Q: How does a binder grip a site that combines an exposed strand edge, whose backbone needs hydrogen-bond partners, with a greasy helical surface bordered by charges?

A: It can lay a strand along the edge and cover the neighbouring surface with side chains. That is how this 65-residue minibinder meets its target, a helix-turn-helix domain-containing protein from Actinomycetes. All structures and binding effects here are computed predictions, not experimental findings.

Q: The target sequence is: MTDRLYSVEQVADLLGLHVRTVRSYVRDGKLPAARIGKQYRIAHDELEAFTGLPIPAPQPAEPADRHADVSCIVEIDGVDRGTADRITTLLTASAATRGHGDRPMRVETGYDPARSRLKVILLGGLADTARLLDYMDGVLAS

The starting binder is: GSITVELLKTTYRKDGIVAFKFRIIIVTPRGTIEMIVTDYVPEGEPTAEEVAQELYDYFARVFGL

Backbone model:
């Protein structure tokens, strides 16, 4: 049996909402939830009814991620300090919300203003590393 | 852009696991990515060549190459 119950935090992530917004929906009765101890749990079916859309169930770990350790060095040319800071903030925040107990995601960055070059070191699983690389590419394309 | 996957080392463990160590270089207009990927697979299948192709295809999809 799959993950039938979601935490408020998981729902917030799935819907792209602030946690406090989801908590207000639960508190106001707009999103039915069971209280288990001090925590609310939301059933998958209730979440789909609330959105009116199919919600993909949480998936097992990506096959490639389960068996791979990655150390990754990225060198990005032609980057000003402002963009480097945006990238550093994004990656650091993303790494804090990612990582599994056995493969935490770690990020280090170093900016060289003389060369306008950002160096990024990523340590983690394959899927997490690929996701963070895609995020960096998105920032650089904007 | 380009993707190069190079097998650096194969380690046969006594517990029936094979570790394939790859260097992957991805060159994009915005910069260069170098990765060391160690993949652990059961001995017998997949082969190193199959794993290399899977890694190539994976990153080609991620970067739209």

Each candidate alters the incumbent, the best binder so far, and is compared with it. What's the verdict on M35W with D39T? In the binder's pairing strand, M35 rests against target V70, C72 and L133, while D39 grazes target H67 and A68.

A: Unfavorable: much weaker predicted binding, with no reliable pose. Tryptophan may be too bulky there, though the two changes aren't separated.

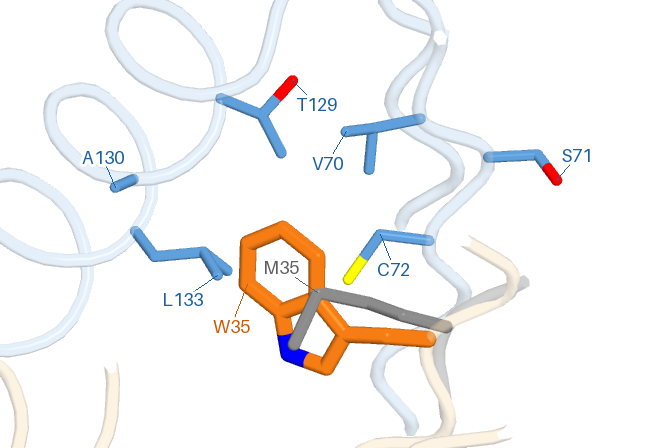
M35W near target V70, C72 and L133, with the old side chain gray, the new one orange and target residues blue. Only one of the repeated predictions is pictured each time, with dashes for its possible hydrogen bonds; the text counts only contacts that most of the models share.

Q: Does R30K with I36Y gain or lose affinity? Binder loop residue R30 bonds to target D77's backbone, forms a salt bridge with D137 and touches L140 and A141. Binder I36 pairs with target S71.

A: Neither, as modelled. K30 loses the salt bridge and the A141 contact but hydrogen-bonds to target L140's backbone. Y36 keeps the pairing, which uses only backbone atoms.

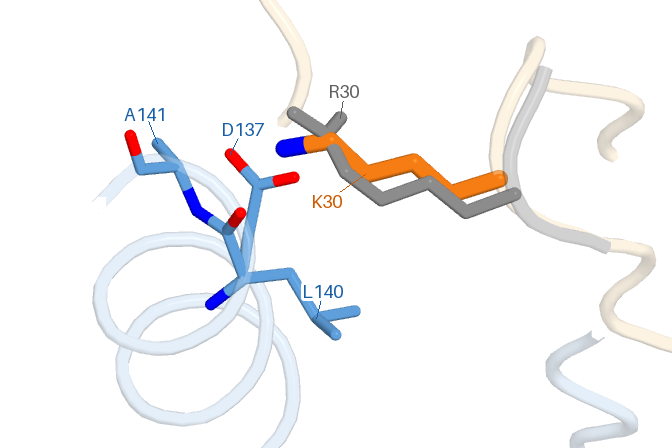
R30K near target D137, L140 and A141.

Q: Does R30V with M35W weaken binding? It replaces that salt-bridging arginine and the methionine against target V70, C72 and L133.

A: Yes, greatly, in the prediction. No dependable pose emerges, and the recurring tryptophan is the likelier cause.

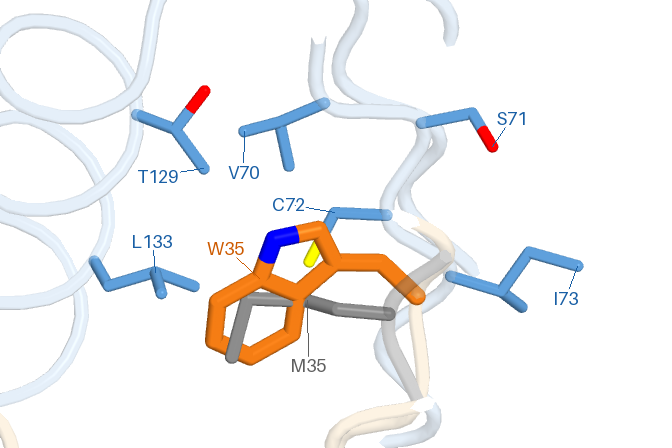
M35W among target V70, C72, T129 and L133.

Q: On the binder's helix, L55 grazes target L126 and F59 presses against it. Does L55G with F59I strengthen or weaken the complex?

A: It weakens the modelled complex. The binder shifts, G55 has no lasting contact, I59 only brushes L126, and R30 leaves target A141. Smaller side chains probably cover the leucine poorly, and glycine may loosen the helix.

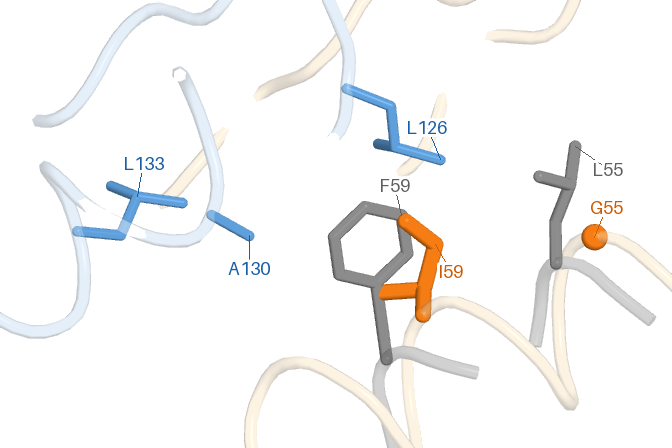
L55G and F59I near target L126, A130 and L133.

Q: Categorise I33W with Y40T. Binder I33 touches target V74 and L133, while Y40 pairs with target H67 and hydrogen-bonds to D69.

A: Strongly affinity-reducing, by prediction. W33 additionally reaches target M136, and T40 loses the D69 bond. The pose shifts, bringing binder V62 and F63 against target D134 and D137. Crowding or the missing bond could outweigh these added contacts.

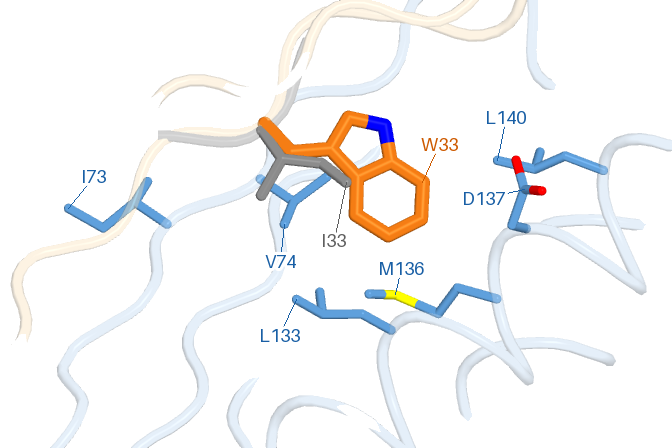
I33W near target V74, L133 and M136.

Q: Estimate the effect of T32G with M35F. Binder T32 pairs with target E75, and M35 sits against target V70, C72 and L133.

A: It likely impairs binding severely, and no trustworthy pose is predicted. A rigid ring may fit worse than flexible methionine, although glycine could also destabilise the strand.

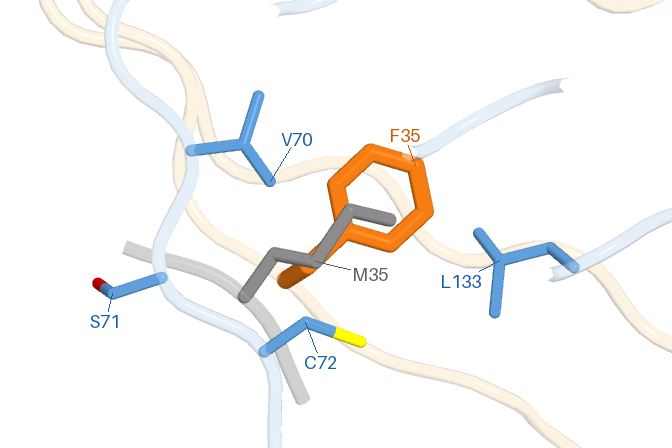
M35F near target V70, C72 and L133.

Q: What's the verdict on R30I with Y58F? Binder R30 has its salt bridge to target D137, and Y58 lies against target L126 and A130.

A: Indifferent: no real predicted change. I30 retains only target L140, while F58 keeps both contacts. The salt bridge and the tyrosine hydroxyl both seem dispensable.

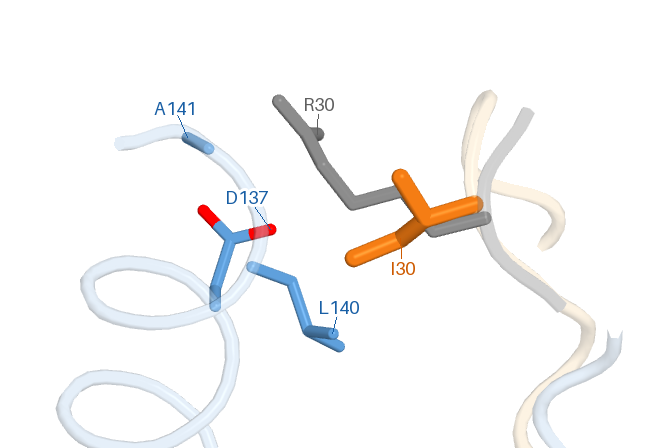
R30I near target D137, L140 and A141.

Q: Does Y58R alone, replacing the ring against target L126 and A130, gain or lose affinity?

A: It gains a great deal of predicted affinity and becomes the incumbent. R58 touches the same residues, while binder F59 and V62 now reach target L133. Binder R30 trades target A141 for a bond to L140's backbone. The helix may settle better, but arginine's own contacts don't explain the gain.

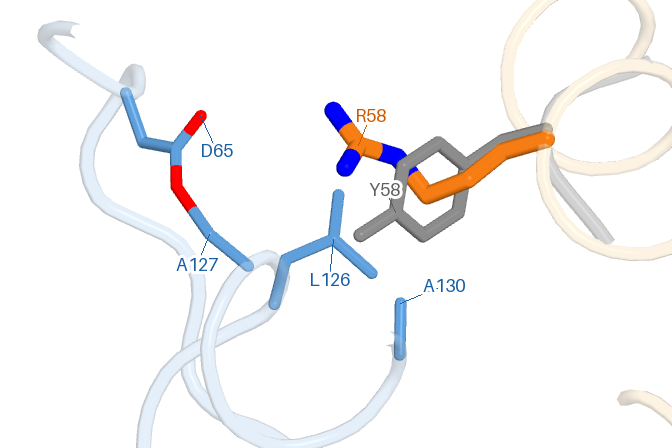
Y58R near target D65, L126 and A130.

Q: Does E34R with F63L weaken binding? Binder E34 pairs with target I73, and F63 now touches target L133 and D137.

A: No, it strengthens predicted binding, and both changes carry forward. R34 keeps the pairing, and L63 touches only D137. The contacts reveal neither why this helps nor which change matters.

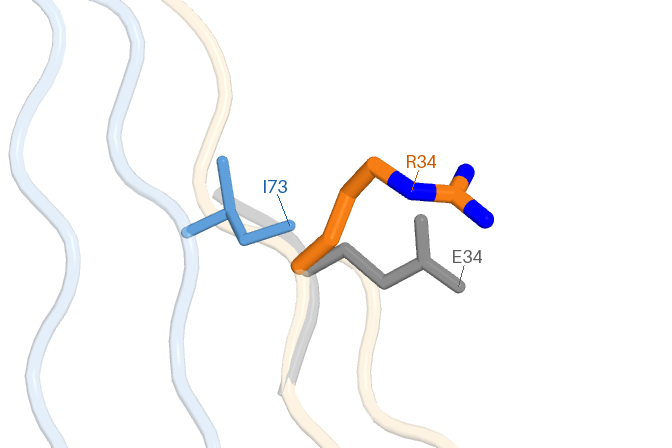
E34R beside target I73.

Q: Does G31M with P46L strengthen or weaken the complex? Binder G31, on the strand, skims target E75, I76 and D77. Loop residue P46 has no stable contact.

A: It strengthens the computed complex, giving a new incumbent. M31 nestles against target V74, I76, D137 and L140, while L46 grazes target R66. Binder R30, R58 and V62 lose their holds on target D77, A130 and L133 respectively. Methionine plausibly fills space that glycine leaves empty, though its contribution isn't isolated.

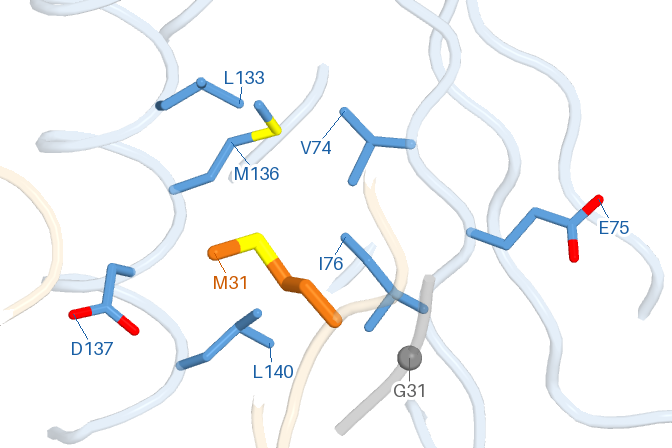
G31M among target V74, I76, D137 and L140.

Q: Categorise R30M. The arginine now just leans on target L140 and A141.

A: Affinity-neutral, as predicted. M30 touches L140 and restores the backbone bond to target D77, and binder V62 and L63 reach target L133. These additions apparently count for little.

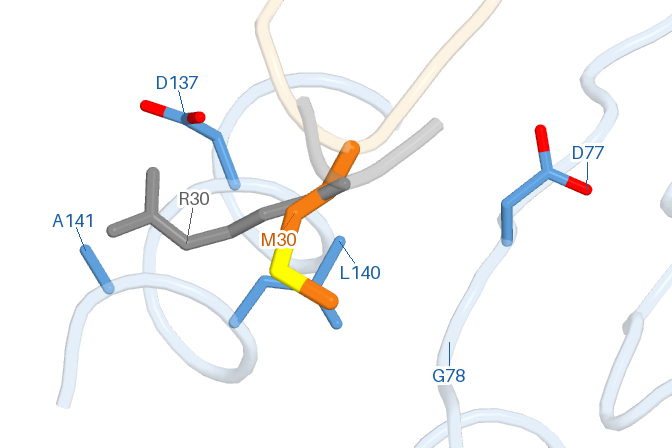
R30M near target D77, L140 and A141.

Q: Estimate the effect of R30N, at that same spot beside target L140 and A141.

A: It likely maintains binding. In the model N30 keeps L140, and binder L63 gains target L133. This loop position seems indifferent to polarity.

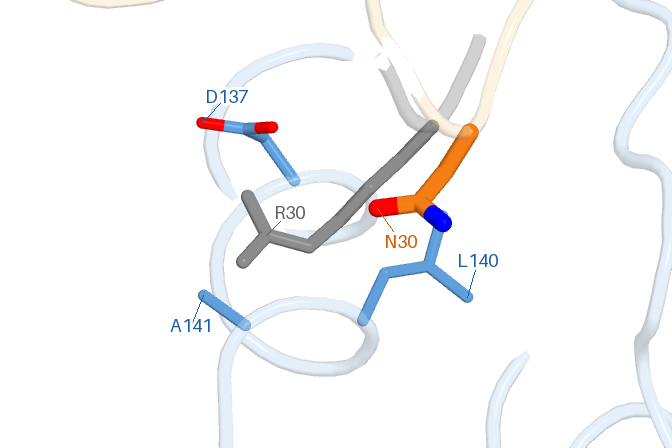
R30N near target D137, L140 and A141.

Q: What's the verdict on R34E with I36Y? These binder positions pair with target I73 and S71.

A: No real change is predicted. Both backbone bonds persist, and binder L63 gains target L133. Tolerance of the charge reversal hints that F63L may underlie the earlier gain.

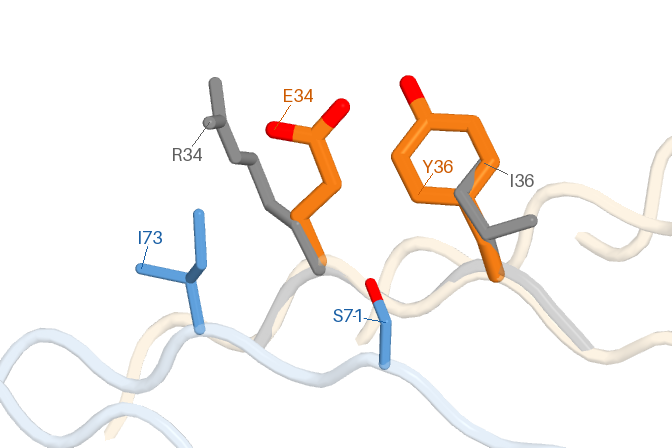
R34E and I36Y beside target S71 and I73.

Q: Binder D39 now touches target R66 and A68, forming a salt bridge with R66. Does D39Y gain or lose affinity?

A: Neither gain nor loss is expected. Y39 brushes target R66, H67, A68 and L126. The lost bridge may be worth little, or these light contacts may offset it.

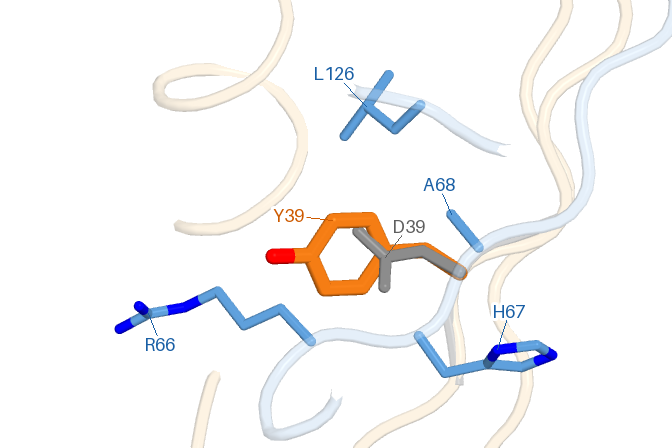
D39Y near target R66, H67, A68 and L126.

Q: Does D39W with R58I weaken binding? It replaces that bridging aspartate and the arginine resting on target L126.

A: No, predicted binding looks unaffected. W39 lies against target A68 and L126, I58 grazes L126 and A130, and binder V62 regains target L133. Either tryptophan compensates, or arginine is unnecessary in this setting.

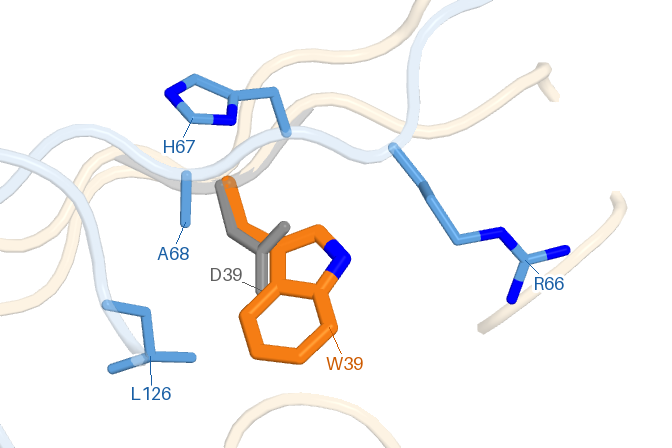
D39W near target R66, A68 and L126.

Q: Does I33V with R34E strengthen or weaken the complex? Binder I33 touches target V74 and L133, and R34 pairs with target I73.

A: It does neither in the model. Those contacts survive, although binder M31 loses target I76 and L140. A slightly smaller branched side chain appears sufficient at 33.

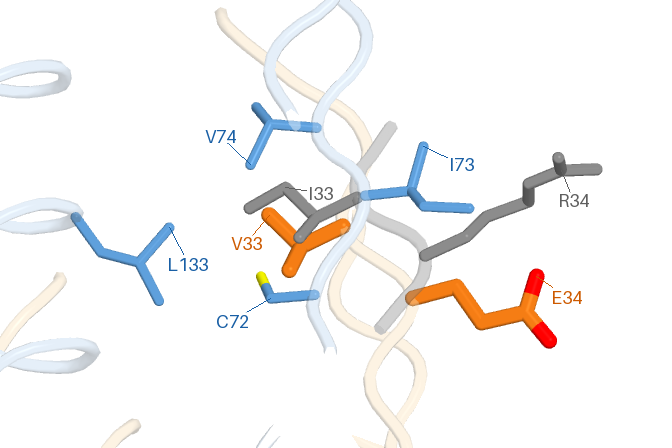
I33V and R34E near target I73, V74 and L133.

Q: Categorise R30Y with E43D. Binder R30 touches target L140 and A141, and loop residue E43 skims target Q39.

A: Affinity-neutral, by prediction. Y30 keeps both contacts, D43 has no lasting partner, and binder L63 gains target L133. Both changed positions seem peripheral.

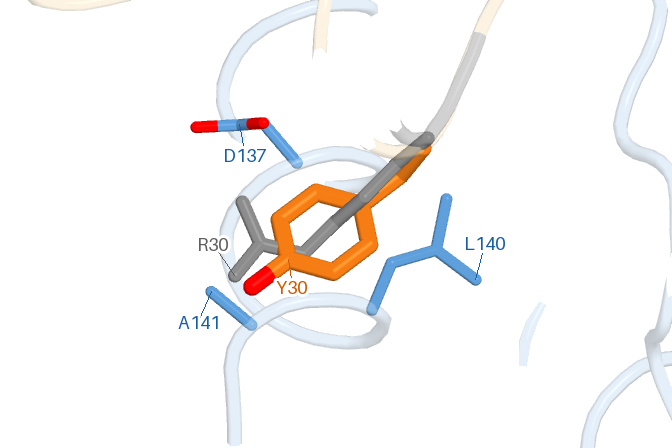
R30Y near target D137, L140 and A141.

Q: Which design ranks best overall?

A: The incumbent carrying G31M, E34R, P46L, Y58R and F63L, with a confidently modelled interface and far better predicted binding than the start. Its sequence is: GSITVELLKTTYRKDGIVAFKFRIIIVTPRMTIRMIVTDYVPEGELTAEEVAQELYDRFARVLGL

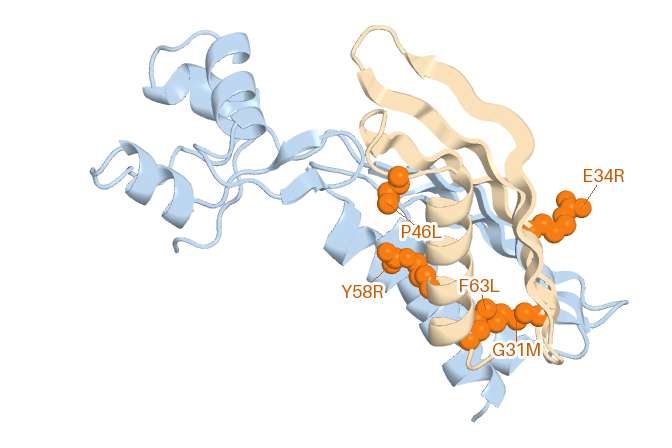
The whole final complex, with the target pale blue, the binder pale orange and side chains that differ from the start as orange spheres.

Q: What does this target want from a binder?

A: The predictions favor a strand whose positions 32, 34, 36, 38 and 40 pair through the backbone with target E75, I73, S71, D69 and H67. Alternating with them belong moderately sized nonpolar side chains: methionine at 31 and 35, isoleucine or valine at 33, and valine at 37. On the binder's helix, L55 and F59 cover target L126, with F59 also reaching A130 and L133. Arginine is favored over tyrosine at 58, though it may not be essential, and leucine suits 63.

Binder positions 30, 34 and 39 tolerate varied chemistry, so salt bridges there look optional. The predictions disfavor rings at 35, tryptophan at 33, glycine at 32 or 55, and smaller side chains at 40 or 59, although each of those warnings comes from paired changes.